Nanobody variants against a Nannocystis DUF3606 protein

The nanobody covered a largely helical surface of a DUF3606 domain-containing protein from Nannocystis. Acidic and basic side chains lay there alongside exposed hydrophobic ones and a short loop. Every structure and binding outcome here came from prediction, and none was measured.

Target sequence: MTAAKKIRGPHDPKKIDLNHDWELDYWTRELGVTELELREAIRSVGTNDTERVRKHLMGARPEQIITRSA

Starting nanobody: QVQLQESGGGLVQPGGSLRLSCAASGRIPSNSRMSWFRQAPGKEREFVAVAFPSSGSTFYADSVQGRFTVSRDDAKNTVYLQMNSLKPEDTAVYYCAIRGVVGRDEAIDYWGQGTQVTVSA

Folding the sequences together gives this model.
């Protein structure tokens, strides 16, 4: 049930869609990554399947993460 | 400021067990993912285990799957690594890493100093 509140959960938790700000907020928080890292992970895996992307991220070393300059 | 301190390392015989702890001094984001890495002499640092914040999902490197268990105690800002059935190949310095994300744009990484685990025949 996602339509009534525009709440912070995805309509399909098995697919990572990033079309809306609330989806970006949800997935970056859920996976502990920045938007840039998340988009790069999906591109690298070649699918937005949540489990495939999560497995790709599980072994990522922190120094491989692009950080914004202050 | 946040400091991470690992403990629980030591010398153990093959087949033995150790429990590593990593305590954070200071506040960490509740949505942080907590990981363990290890580095053997002359080798690259490698991933061991991760505990994601939301679902409580845990993942392990193939080499430790079924032998190691990561868990977290949020009340103590502490992550644990239970290591069972230890092998000489598990000998390494084990590092705790905690990653918080600020907004959607910035990652803040905290690393511990490492604790030595030695498994000798």

Residues are numbered sequentially along each chain, without an antibody numbering scheme. A script chose the swaps, all in the nanobody. Each variant was built on and compared with the reference, meaning the best design so far.

Swapping glycine 100 to tyrosine in CDR3 was predicted to boost binding, and this variant became the reference. Neither residue held a steady target contact, but the pose shifted. Nanobody Arg33 gained a hydrogen bond to the backbone of target Leu31 and a contact with target Met58, while framework Glu44 paired with target Arg61. Replacing a flexible glycine may have helped indirectly by restricting the loop.

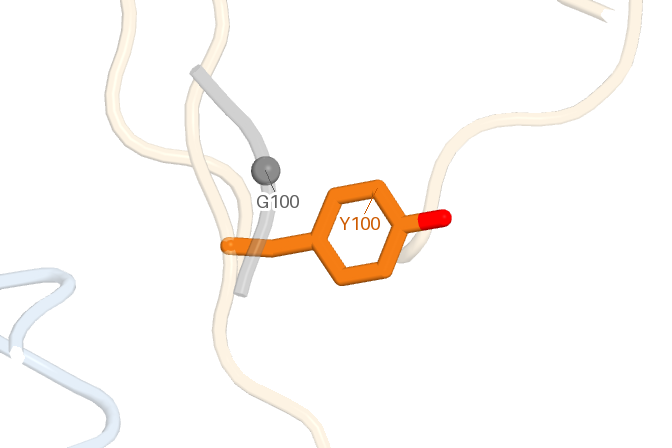
Glycine 100 to tyrosine, with the old side chain gray and the new one orange; target residues, blue in these close-ups, are too distant to appear here. In every panel, a dashed line is a polar contact in that particular model; the text follows the consensus of the predictions, so the two can differ.

Serine 57 to aspartate in CDR2, with arginine 104 to aspartate in CDR3, was predicted to diminish binding. The complex could not be modelled with confidence. Ser57 had only grazed target Arg54, whereas Arg104 had formed salt bridges with target Asp21 and Asp25. Placing an acid beside those acids was the likelier problem, though the swaps were not separated.

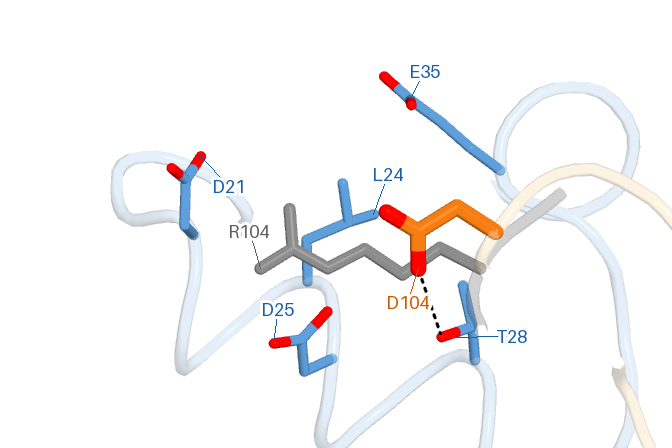
Arginine 104 to aspartate, with target Asp21, Leu24, Asp25 and Glu35.

Phenylalanine 59 to leucine in CDR2 and isoleucine 108 to lysine in CDR3 were together predicted to boost binding greatly, and both were carried forward. Phe59 had rested against target Glu51 and Lys55; in a shifted pose, Leu59 met Arg54 and Lys55 instead. Framework Phe37 moved onto target Met58, and the Glu44 salt bridge was lost. Position 108 made no steady contact either way, so the leucine's fit was the more visible explanation, but an unproven one.

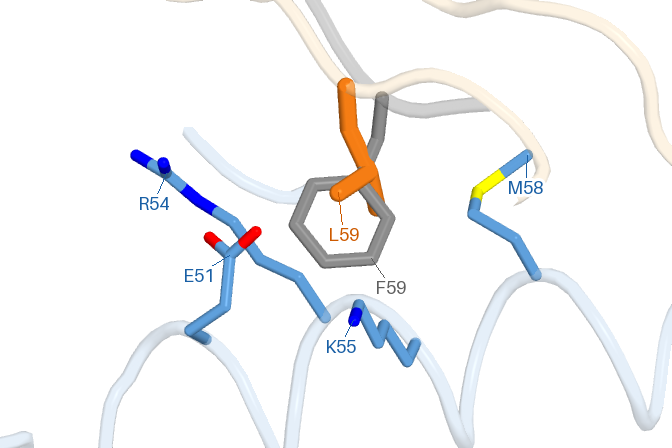
Phenylalanine 59 to leucine, with target Glu51, Arg54, Lys55 and Met58.

Arginine 33 to valine in CDR1, combined with aspartate 109 to leucine in CDR3, was predicted to diminish binding. Val33 touched target Leu31 but could not hydrogen-bond to its backbone as arginine had, and it no longer reached target Met58. Leu109 found a new hydrophobic partner in target Ile66 as the pose shifted, evidently without making up the loss.

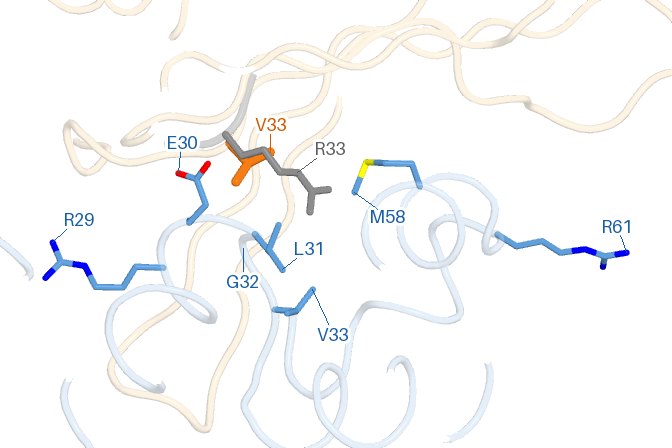
Arginine 33 to valine, with target Leu31, Gly32, Met58 and Arg61.

On its own, arginine 33 to valine was also predicted to diminish binding. The same hydrogen bond disappeared, and both position 33 and framework Phe37 again left target Met58. This isolated the cost of the valine and suggested that arginine supplied both a polar tip and a long stem for packing.

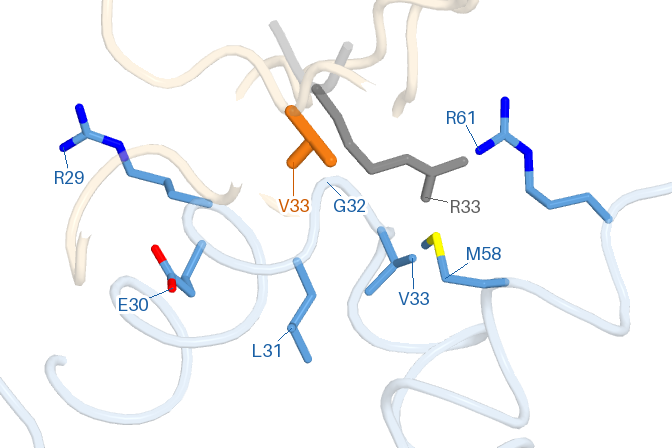
Arginine 33 to valine alone, with target Leu31, Gly32, Met58 and Arg61.

The next variant paired asparagine 31 to phenylalanine in CDR1 with serine 55 to threonine in CDR2. It was predicted to boost binding and became the reference. Phe31 lay against target Arg29 as the asparagine had, perhaps more favorably, since aromatic rings associate well with arginine. Thr55 gave up the serine's hydrogen bonds to target Glu30, but nanobody Ser54 gained one in the shifted pose. Nanobody Thr58 also gained a backbone hydrogen bond with target Arg54. Neither swap could be credited alone.

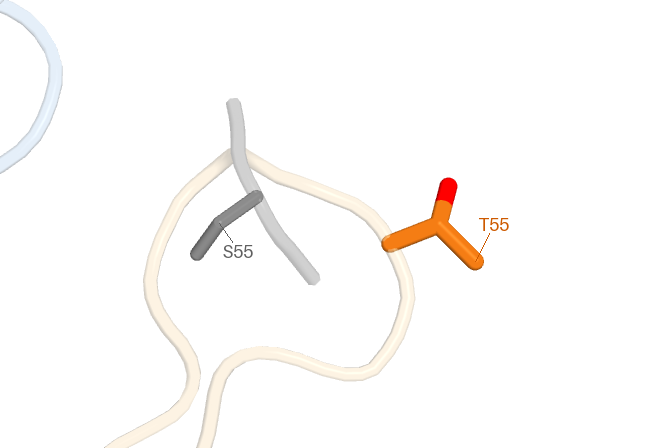
Serine 55 to threonine, with the old binder laid onto the new pose and no target residue near enough to draw.

Phenylalanine 52 to serine and threonine 58 to tyrosine, both in CDR2, were predicted to diminish binding sharply. Phe52 had nestled among target Glu30, Leu31, Arg54 and Met58, while the small serine only brushed Glu30. Tyr58 lost the threonine's hydrogen bond with target Arg54. Emptying the space beneath the ring probably mattered, although either swap could have contributed.

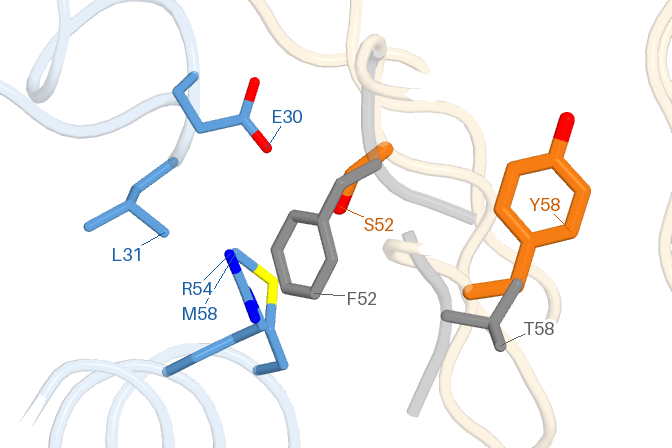
Phenylalanine 52 to serine and threonine 58 to tyrosine, with target Glu30, Leu31, Arg54 and Met58.

Changing arginine 99 to asparagine in CDR3 was predicted to diminish binding greatly. Arginine had made a salt bridge with target Glu37 and a hydrogen bond to the backbone of target Gly32. Asparagine kept neither, presumably because it was too short and lacked the charge.

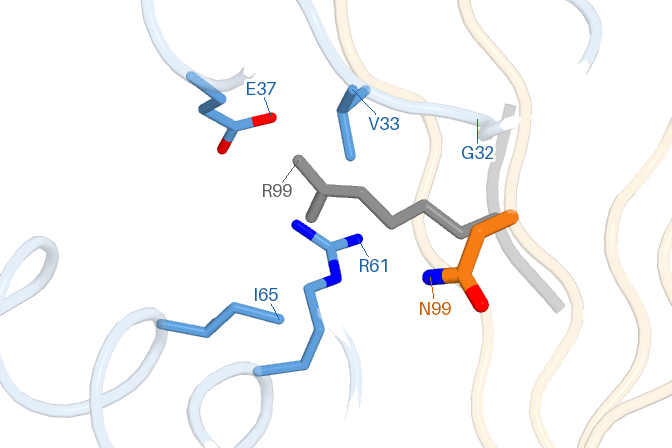
Arginine 99 to asparagine, with target Gly32, Val33, Glu37 and Arg61.

Proline 53 to leucine in CDR2 was predicted to diminish binding markedly. Proline had sat against target Glu30, but leucine found no steady partner. Backbone hydrogen bonds from nanobody Ser54 to target Glu30 and from nanobody Thr58 to target Arg54 also vanished, suggesting that the bulkier residue disturbed the loop's seating.

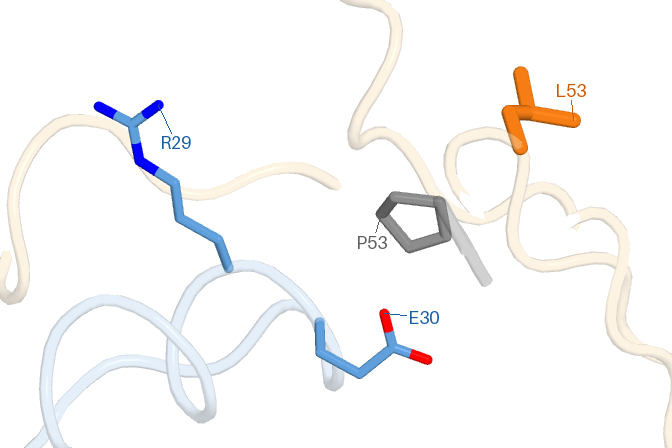
Proline 53 to leucine, with target Arg29 and Glu30.

With aspartate 105 to glycine in CDR3, predicted binding stayed about level, and the reference was retained. The swap removed a negative charge near target Glu35, but glycine only skimmed target Thr34, and nanobody Val101 lost its contact there. The repulsion may have been minor, or its relief offset by lost packing.

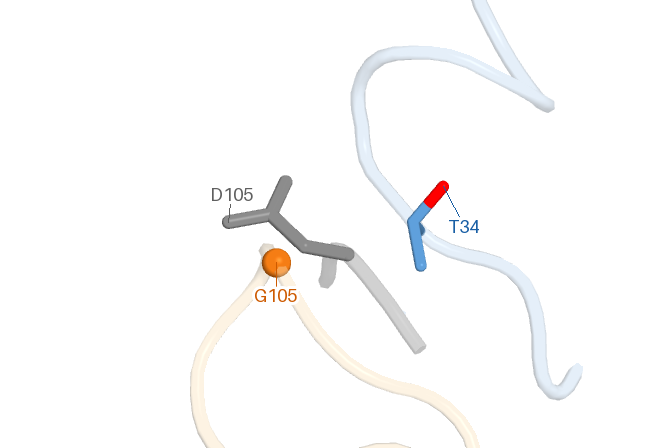
Aspartate 105 to glycine, with target Thr34.

Proline 53 to alanine together with threonine 55 to proline was predicted to diminish binding. Ala53 kept only a faint contact with target Glu30. Position 55 had no steady partner before or after, so any effect of the new proline probably came through the shape of CDR2.

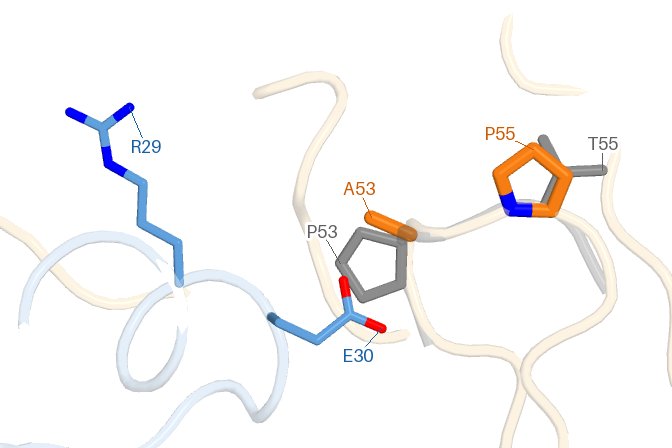
Proline 53 to alanine and threonine 55 to proline, with target Arg29 and Glu30.

Proline 53 to alanine by itself left predicted binding essentially unchanged and was not adopted. Alanine stayed against target Glu30 and added a hydrogen bond between their backbones. This pointed to Pro55, alone or in combination, as the previous variant's liability. Given the leucine result, position 53 seemed to need compactness more than proline specifically.

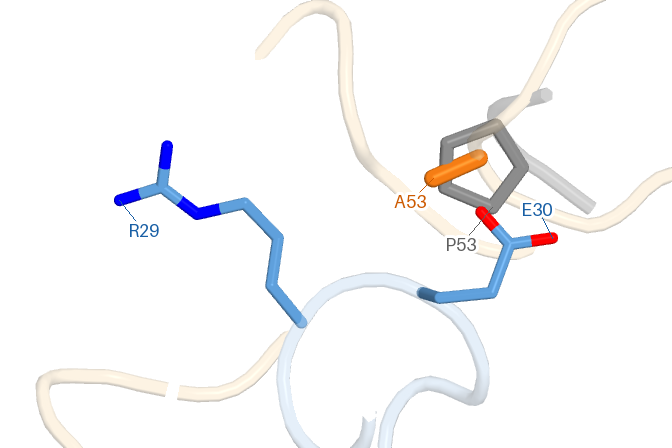
Proline 53 to alanine, with target Arg29 and Glu30.

Phenylalanine 52 to leucine plus leucine 59 to phenylalanine was predicted to diminish binding steeply. Leu52 kept target Glu30 and Met58 but lost Leu31 and Arg54. Phe59 touched only target Arg54, where the leucine had also reached Lys55 and Met58. The two hydrophobic side chains were apparently not interchangeable, so shape seemed to matter.

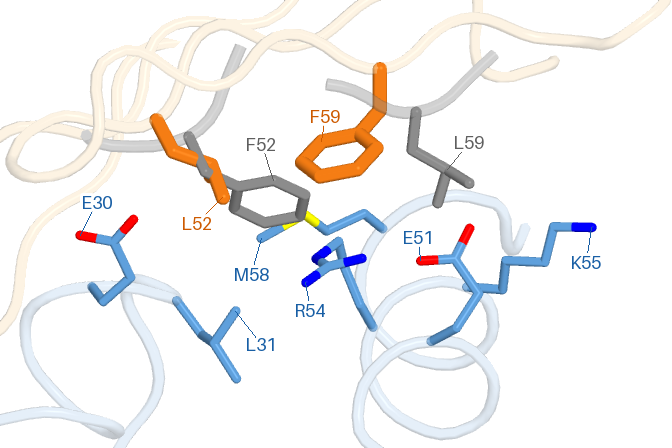
Phenylalanine 52 to leucine and leucine 59 to phenylalanine, with target Glu30, Leu31, Arg54, Lys55 and Met58.

Serine 35 to aspartate in CDR1 was predicted to diminish binding heavily. Serine had been at the fringe of target Met58. Aspartate gained a salt bridge with target Arg61, yet nanobody Arg33, Phe37 and Val50 all lost contact with the methionine. A charge beside this hydrophobic cluster seemed to cost more than the new ion pair returned.

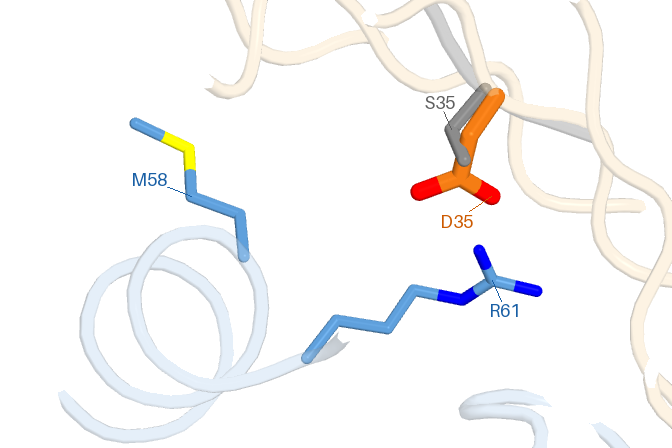
Serine 35 to aspartate, with target Met58 and Arg61.

Arginine 33 to glutamine, with glutamate 106 to proline in CDR3, was predicted to diminish binding greatly. Glutamine preserved the hydrogen bond to target Leu31 but not the contact with target Met58. Pro106 lost the glutamate's slight touch on target Thr34, and the pose shifted, giving CDR3 new contacts with target Asp25, Thr28 and Arg29. The shorter side chain at 33, a distorted CDR3, or both could have been responsible.

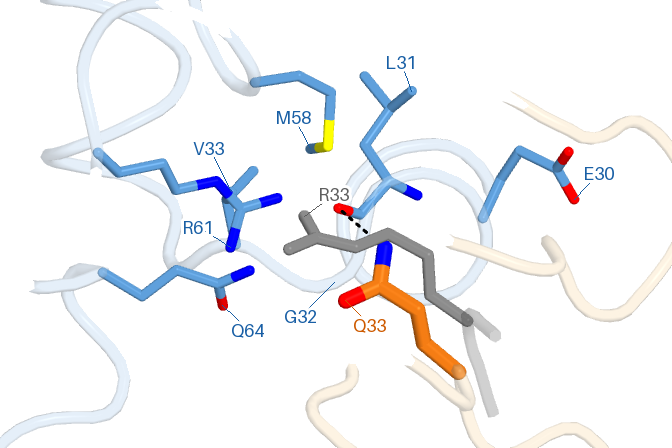
Arginine 33 to glutamine, with target Leu31, Gly32, Met58 and Arg61.

Phenylalanine 31 to asparagine and leucine 59 to phenylalanine restored the starting residues at those positions and were predicted to diminish binding sharply. Asn31 scarcely reached target Arg29. Phe59 traded target Lys55 for Glu51, while nanobody Arg33 and Phe37 came off target Met58. This supported the earlier swaps as a pair without dividing the credit.

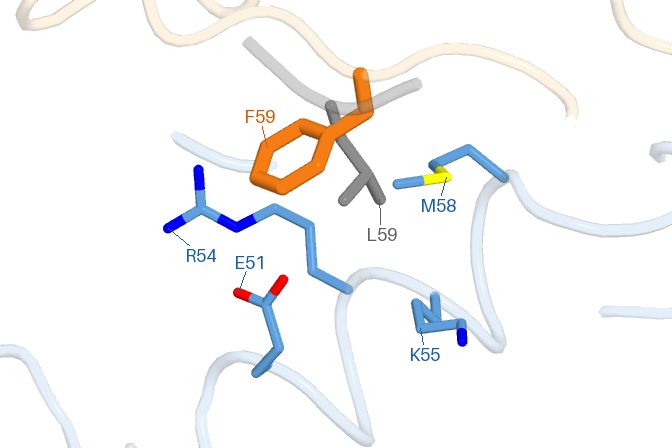
Leucine 59 to phenylalanine, with target Glu51, Arg54, Lys55 and Met58.

For phenylalanine 31 to tyrosine with phenylalanine 52 to lysine, the prediction was greatly diminished binding. Tyr31 kept the ring contact with target Arg29. Lys52 still touched target Met58 but lost the phenylalanine's other partners and brought a positive charge close to target Arg54, making it the likelier cause.

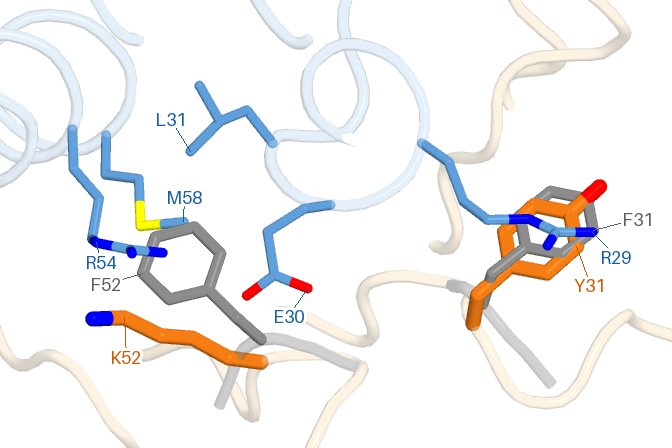
Phenylalanine 52 to lysine and phenylalanine 31 to tyrosine, with target Arg29, Glu30, Leu31, Arg54 and Met58.

Valine 101 to threonine and aspartate 105 to glutamate, both in CDR3, made little difference to predicted binding and were not kept. Threonine, similar in shape to valine, held target Gly32 and Val33 while losing Thr28 and Thr34. Glu105 no longer sat close to target Glu35. Small losses and gains may have cancelled.

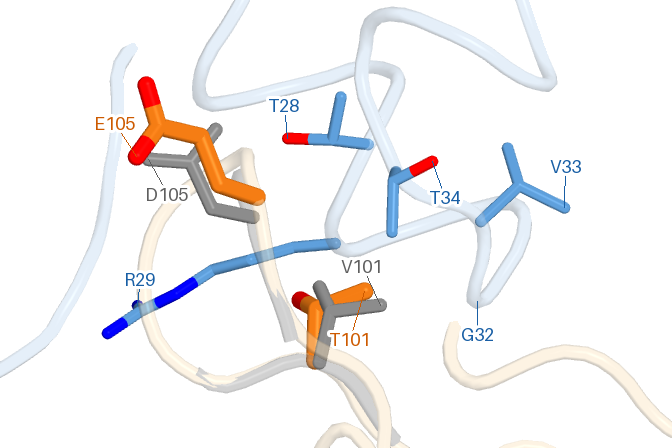
Valine 101 to threonine and aspartate 105 to glutamate, with the old binder laid onto the new pose, beside target Thr28, Gly32, Val33 and Thr34.

Arginine 33 to lysine combined with arginine 104 to glutamate was predicted to diminish binding severely, and no reliable pose emerged. Lysine kept the charge at 33, whereas glutamate reversed the charge that had paired with target Asp21 and Asp25. The result echoed the earlier acid at 104, though a cost from the lysine could not be excluded.

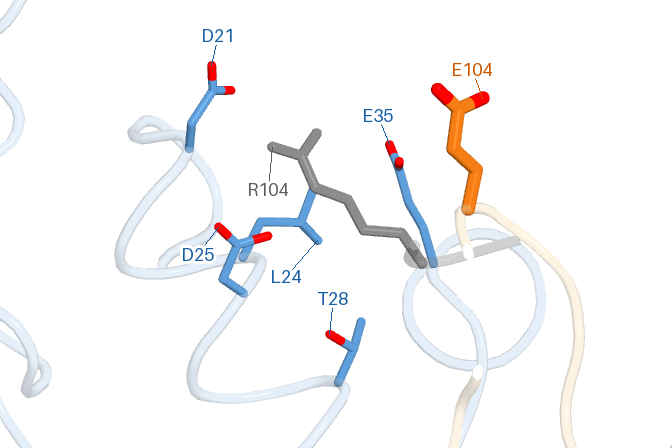
Arginine 104 to glutamate, with target Asp21, Leu24, Asp25 and Glu35.

The best design overall was the sixth variant, carrying Phe31, Thr55, Leu59, Tyr100 and Lys108. It was predicted to bind far better than the starting nanobody, with moderate confidence in the modelled interface.

Final nanobody: QVQLQESGGGLVQPGGSLRLSCAASGRIPSFSRMSWFRQAPGKEREFVAVAFPSTGSTLYADSVQGRFTVSRDDAKNTVYLQMNSLKPEDTAVYYCAIRYVVGRDEAKDYWGQGTQVTVSA

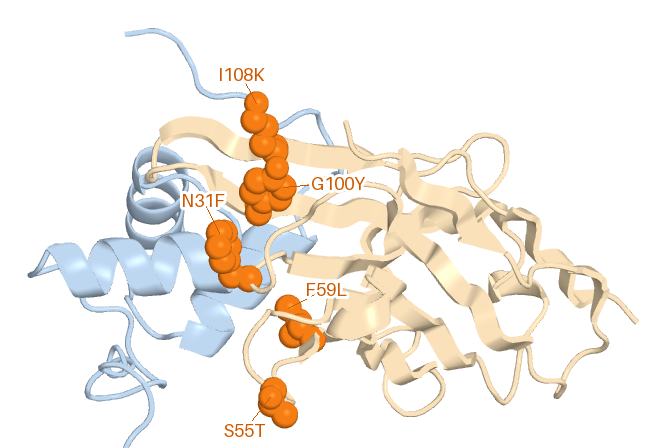
The whole final complex, with the target pale blue, the binder pale orange and the side chains that differ from the start as orange spheres.

The predictions favored a hydrophobic cluster around target Met58, built from nanobody Phe37, Phe47, Val50, Phe52, Leu59 and the stem of Arg33. Around it they favored arginines: Arg33 for the backbone of target Leu31, Arg99 for target Gly32 and Glu37, and Arg104 for target Asp21 and Asp25. They also favored a compact residue at 53 and a hydrogen-bonding serine at 54 beside target Glu30, and tyrosine over glycine at 100. The support for a ring at 31 against target Arg29, and for the residues at 52, 59 and 104, came from combined swaps. Position 105 appeared tolerant. The changes to avoid, by these predictions, were acids at 35 or 104, shorter side chains at 33 or 99, loss of the ring at 52, bulk at 53, and probably proline at 55 or phenylalanine at 59.